# Tuning a minibinder against an archaeal nucleotidyltransferase domain protein

The target is an archaeal protein containing a polymerase beta nucleotidyltransferase domain. Its site combines helices and loops, with a nonpolar patch bordered by charged side chains and exposed backbone.

Target sequence: MSRSSPIYQKSIQNLKSLIFETLNEENVTVILFGSRARGDFSRVSDIDIGILPGKNFDRKKLIFLKEKTEDLNIPYTVDVVDLSRVSEVFRNKALREGVVWKE

Starting minibinder, 78 residues: SRRLRRLVAKYLPDYDPEDKEERYEAIMRILEKARRKFSDRDEQVRYLTRFIADNNFSSLNPEAIREFAEELLDLAEQ

Modelled complex:
């Protein structure tokens, strides 16, 4: 299992802060999923973020989040996935393996 | 490239061998991102210096951080 680097840890701190700031007061679940959550990542693996919108979620904020993660000063690609619009199989896998960041 | 590796080693000579490749790859990717995101060199330098400062594992002083960023950009332009 690949060891998490200090650069990755700082990047995750920055990403979490951006997500909490952008999705402030929203009814939304945010998870880290994929290889970074499972622990089977490589040095080049994306950071997969799952968004599960709740009632009255402002979808403009999802667009803003995607744009802001692209601008974030980190050396990783962030893939923001709307889990309400993926297959049930994909969603269930992501939820099983994921680490909850925000509820 | 070997030239980028030598430059990284010049400024960050003392790090864990297990982290060496990840640090090199992170610097390469942030350099590519800075060049893609900005056409203005001053903005590229500011972007890189912020990354290096956030991850300053060799305790570089501010002048050295700026020099590192500028040398990275100079190398990328060749």

Nothing here was measured in a laboratory: all structures and effects on binding are computed.

The binder's second and third helices cover target Ile7 and the loop from Leu72 to Tyr76, with salt bridges to target Arg3, Arg43 and Asp71 around them. Each candidate mutates the incumbent, the best design so far, and is compared with it.

## E21R and F57I

Binder Glu21 in helix 2 lies against target Arg43, and loop residue Phe57 covers target Pro6 and Ile7. What happens when they become arginine and isoleucine?

Computed binding goes up, and this candidate becomes the incumbent. Ile57 keeps the Ile7 contact, while binder Ile30 and Phe51 gain packing against target Asn73. That may offset placing Arg21 near a like charge, Arg43.

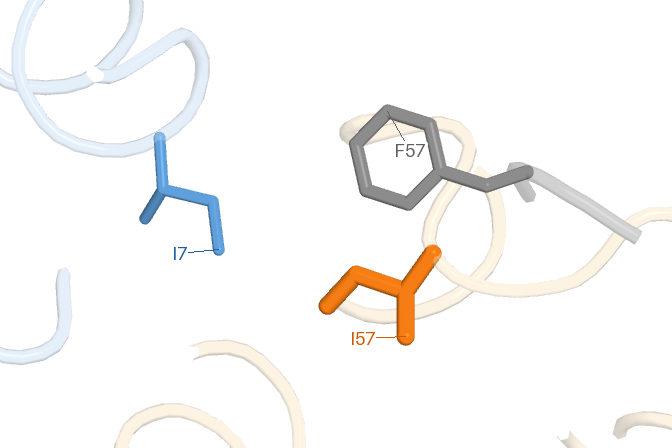
F57I beside target Ile7, with the old side chain gray, the new one orange and target residues blue. These views use one predicted model apiece and draw its polar contacts as dashes; some don't hold up in repeat predictions, and the text doesn't count them.

## F51L and I57V

Binder Phe51 in helix 3 meets target Asn73 and Pro75, and Ile57 touches target Ile7. Will the smaller leucine and valine serve?

The pair is predicted to weaken binding greatly and is dropped. No reliable pose emerges, but smaller side chains may leave the nonpolar patch poorly covered.

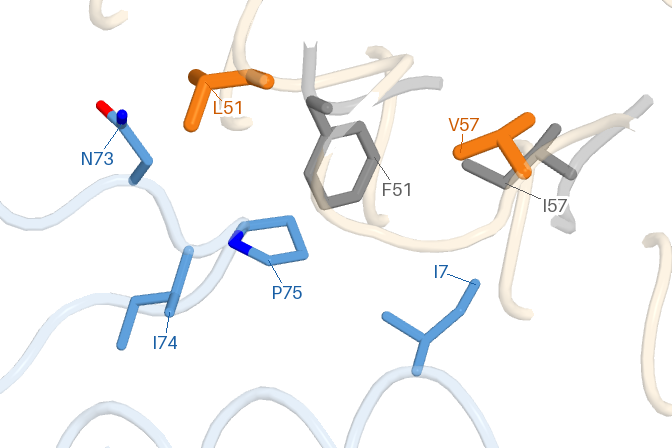
F51L and I57V with target Ile7, Asn73, Ile74 and Pro75.

## R29V and K33D

In binder helix 2, Arg29 rests on target Val44 and Pro75, while Lys33 hydrogen-bonds to the target backbone at Glu70, Leu72 and Ile74. How do valine and aspartate compare?

Computed binding goes down sharply, so the incumbent stays. The pose is uncertain, though aspartate's inability to donate hydrogen bonds to backbone carbonyls is a plausible cause.

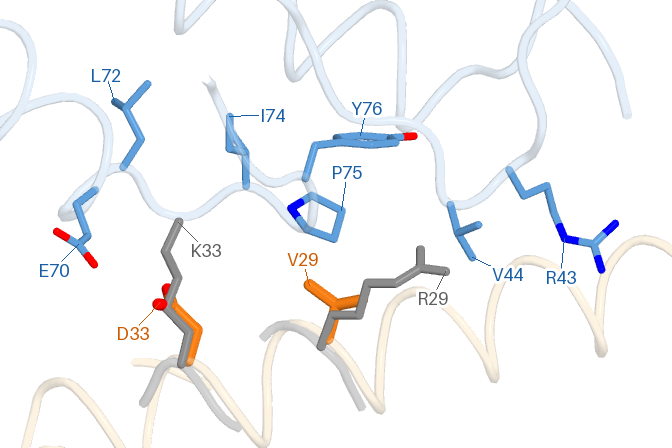
R29V and K33D overlaid on the earlier pose, near target Val44, Glu70, Leu72, Ile74 and Pro75.

## K20Q and R35E

Neither Lys20 nor Arg35 in binder helix 2 consistently touches the target. Does a change to glutamine and glutamate matter?

It is computed to be unfavorable and is discarded. The binder cannot be placed reliably, and direct contacts do not explain why.

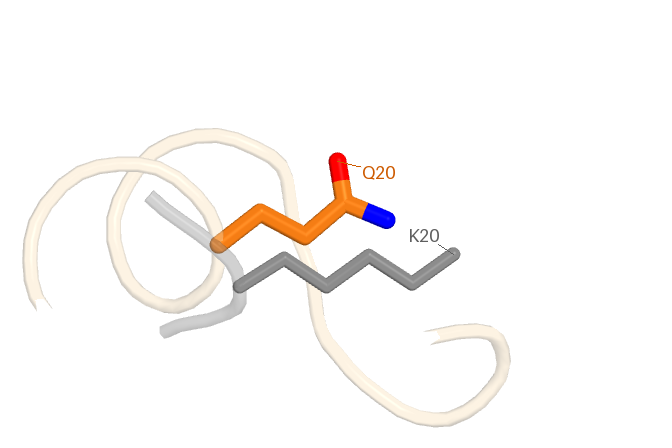
K20Q, with no target residue close enough to draw.

## A26V and K33F

Binder Ala26 in helix 2 sits against target Ile7 and Pro75, near Lys33 and its hydrogen bonds to the target backbone. What if they become valine and phenylalanine?

These mutations are predicted to weaken binding severely, and neither is kept. With no dependable pose, both crowding by valine and loss of the lysine's amino group remain possible reasons.

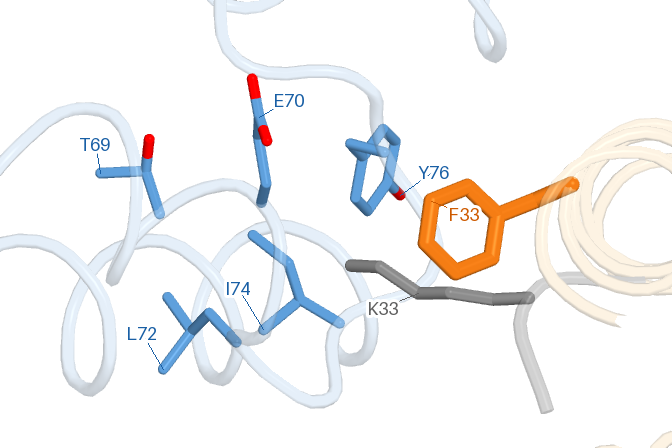
K33F near target Thr69, Glu70, Leu72, Ile74 and Tyr76.

## K37E and Y47M

Binder Lys37 in helix 2 forms a salt bridge with target Asp71. Tyr47 in helix 3 hydrogen-bonds along target Asp71 to Asn73 and leans on Asn73. How do glutamate and methionine fare?

Computed binding goes down, leaving the incumbent in place. The new contacts are uncertain, but glutamate may repel Asp71.

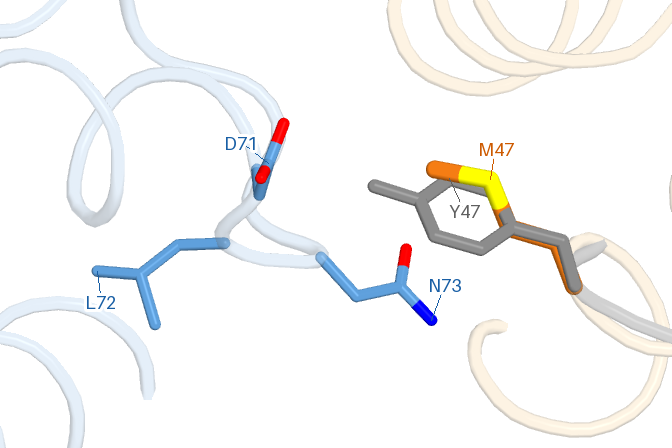
Y47M beside target Asp71, Leu72 and Asn73.

## E25S and F51N

Binder Glu25 in helix 2 pairs with target Arg43, and Phe51 covers target Asn73 and Pro75. Can serine and asparagine take over?

This candidate is computed to be highly unfavorable and is set aside. It has no trustworthy pose; losing the salt bridge, the aromatic packing or both could be responsible.

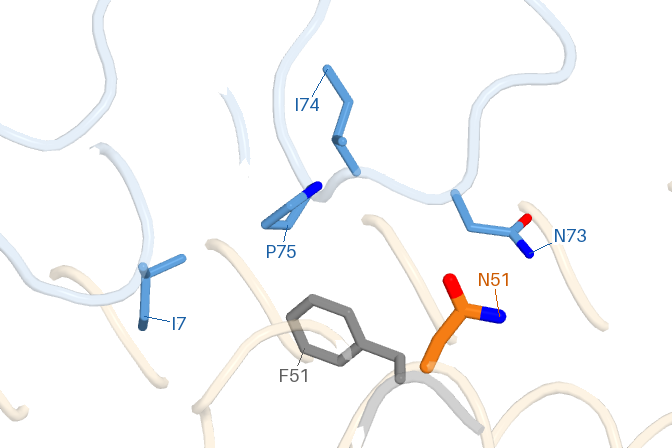
F51N with target Ile7, Asn73, Ile74 and Pro75.

## Y47Q and S58G

Binder Tyr47 still bonds along target Asp71 to Asn73, whereas loop residue Ser58 has no lasting target contact. What do glutamine and glycine bring?

They are predicted to strengthen binding, and both carry forward. Gln47 retains only the backbone hydrogen bond to Asn73, and Gly58 stays clear of the target. Binder Phe51 and Asn55 gain contact with target Ile7 as Ile57 loses it. This repacking may outweigh the lost contacts, which include Lys33's bond to target Glu70.

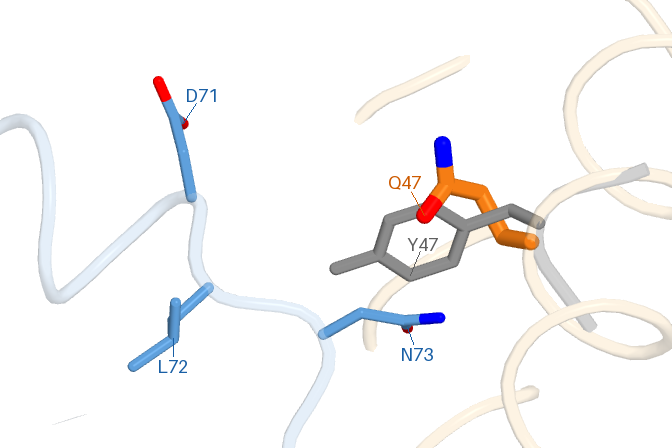
Y47Q beside target Asp71, Leu72 and Asn73.

## R23G and Q47L

Binder Arg23 in helix 2 grazes target Pro6 and Ile7, and Gln47 has its backbone bond to target Asn73. What follows from glycine and leucine?

Computed binding goes down, and the incumbent stands. Leu47 keeps the bond and adds packing against Asn73, while Gly23 brushes Ile7. The cost may lie in the fold, since glycine tends to destabilize helices.

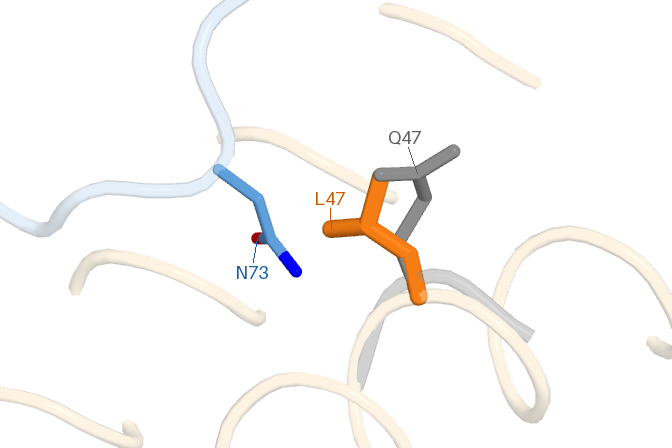
Q47L next to target Asn73.

## I30L and K37R

Binder Ile30 in helix 2 nestles against target Asn73, Ile74 and Pro75, and Lys37 pairs with target Asp71. How do the chemically similar leucine and arginine behave?

Together they are predicted to weaken binding greatly, so they are dropped. No convincing pose is found. Since nonpolar character and charge are preserved, shape probably matters at one or both positions.

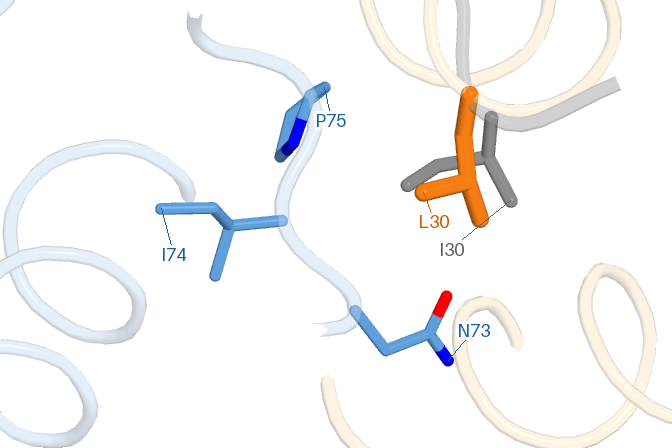
I30L with target Asn73, Ile74 and Pro75.

## R23A and R29A

Binder Arg23 skims target Pro6 and Ile7, while Arg29 lies on target Val44 and Pro75. What if both shrink to alanine?

The change is computed to be favorable and gives a new incumbent. Ala23 lightly touches Ile7, and Ala29 still meets Pro75. Alanine suits helices, and removing positive charge may help near target Arg43.

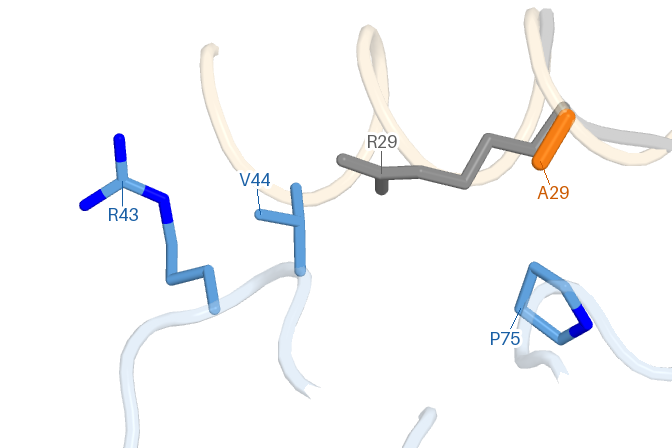
R29A near target Arg43, Val44 and Pro75.

## K33L and N55M

Binder Lys33 bonds to the backbone of target Leu72 and Ile74, and Asn55 in helix 3 touches target Ile7 and Lys10. Do leucine and methionine suit these places?

Computed binding goes down steeply, and neither is retained. Met55 additionally reaches target Ser11, but Leu33 only grazes Leu72. The lost hydrogen bonds are the likeliest cause, consistent with the earlier Lys33 replacements.

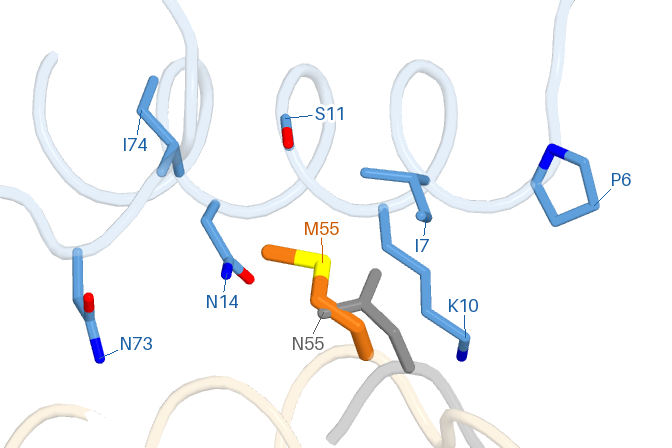
N55M with nearby target residues, including Ile7, Lys10 and Ser11.

## E22R and I30T

Binder Glu22 in helix 2 hydrogen-bonds to target Ser5, and Ile30 fits against target Asn73 to Pro75. What do arginine and threonine do?

They are computed to be strongly unfavorable, so the incumbent remains. The pose is unresolved. Arginine may repel target Arg43, and threonine offers the loop less nonpolar surface.

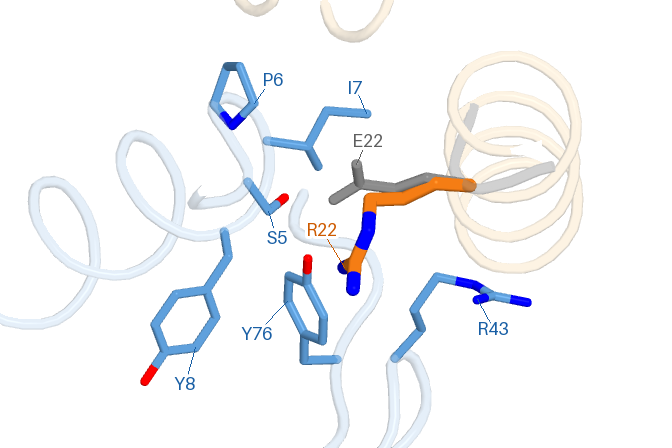
E22R overlaid on the earlier pose, near target Ser5, Arg43 and Tyr76.

## L4V and E25D

Binder Leu4 in helix 1 has no regular target contact, while Glu25 forms a salt bridge with target Arg43. What comes of shortening both?

The pair is predicted to strengthen binding and joins the incumbent. Asp25 keeps the salt bridge, and Val4 remains off the interface. A shorter acid may hold Arg43 with less flexibility to lose, though neither mutation is tested alone.

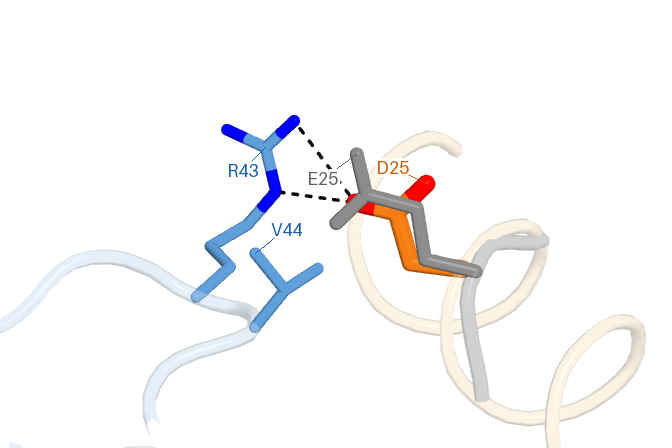
E25D beside target Arg43 and Val44.

## D19Y and S39P

Binder Asp19 in helix 2 and Ser39 in a loop lack persistent target contacts. Would tyrosine and proline change anything?

Computed binding goes down, and the candidate is discarded. Tyr19 reaches target Ser5 and Pro6, but binder Lys37 loses a hydrogen bond that the incumbent makes to the target Asp71 backbone. Proline may distort the loop just beyond Lys37.

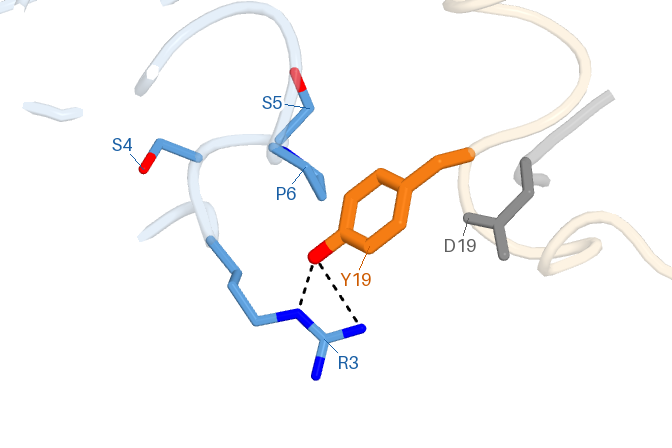
D19Y near target Arg3, Ser4, Ser5 and Pro6.

## D19I and A29S

Binder Asp19 has no stable target partner, and Ala29 rests on target Pro75. How about isoleucine and serine?

These are predicted to weaken binding greatly and are not adopted. Ile19 finds no partner either. Ser29 adds a hydrogen bond to the Pro75 backbone, but binder Lys33 and Lys37 lose backbone bonds to target Glu70 and Asp71, both present in the incumbent. Helix 2 may shift at their expense.

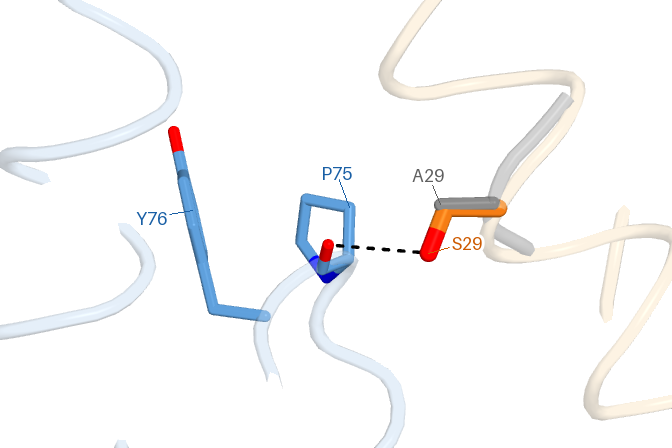
A29S beside target Pro75 and Tyr76.

## L4V, E21R, R23A, E25D, R29A, Y47Q, F57I and S58G together

The best design carries these mutations and is predicted to bind far better than the start, with a confidently modelled interface.

Final sequence: SRRVRRLVAKYLPDYDPEDKREAYDAIMAILEKARRKFSDRDEQVRQLTRFIADNNIGSLNPEAIREFAEELLDLAEQ

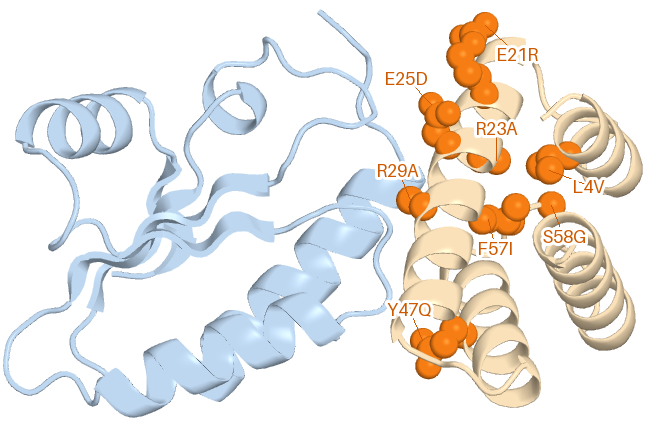
The final complex, with the target pale blue, the binder pale orange and mutated side chains as orange spheres.

Because mutations come in pairs, lessons about single positions are inferences. The predictions favor a closely fitted nonpolar center over target Ile7 and Asn73 to Pro75: small Ala26 and Ala29, branched Ile30 and aromatic Phe51, flanked by polar Gln47 and Asn55. On one side, they favor binder Lys33 donating hydrogen bonds to the target backbone and Lys37 pairing with target Asp71. On the other, they favor acids, with Glu22 at target Ser5 and Asp25 at target Arg43.

They argue against replacing binder Lys33, shrinking Phe51, reshaping Ile30 or accepting a new contact at the cost of the lysines' bonds to the target backbone.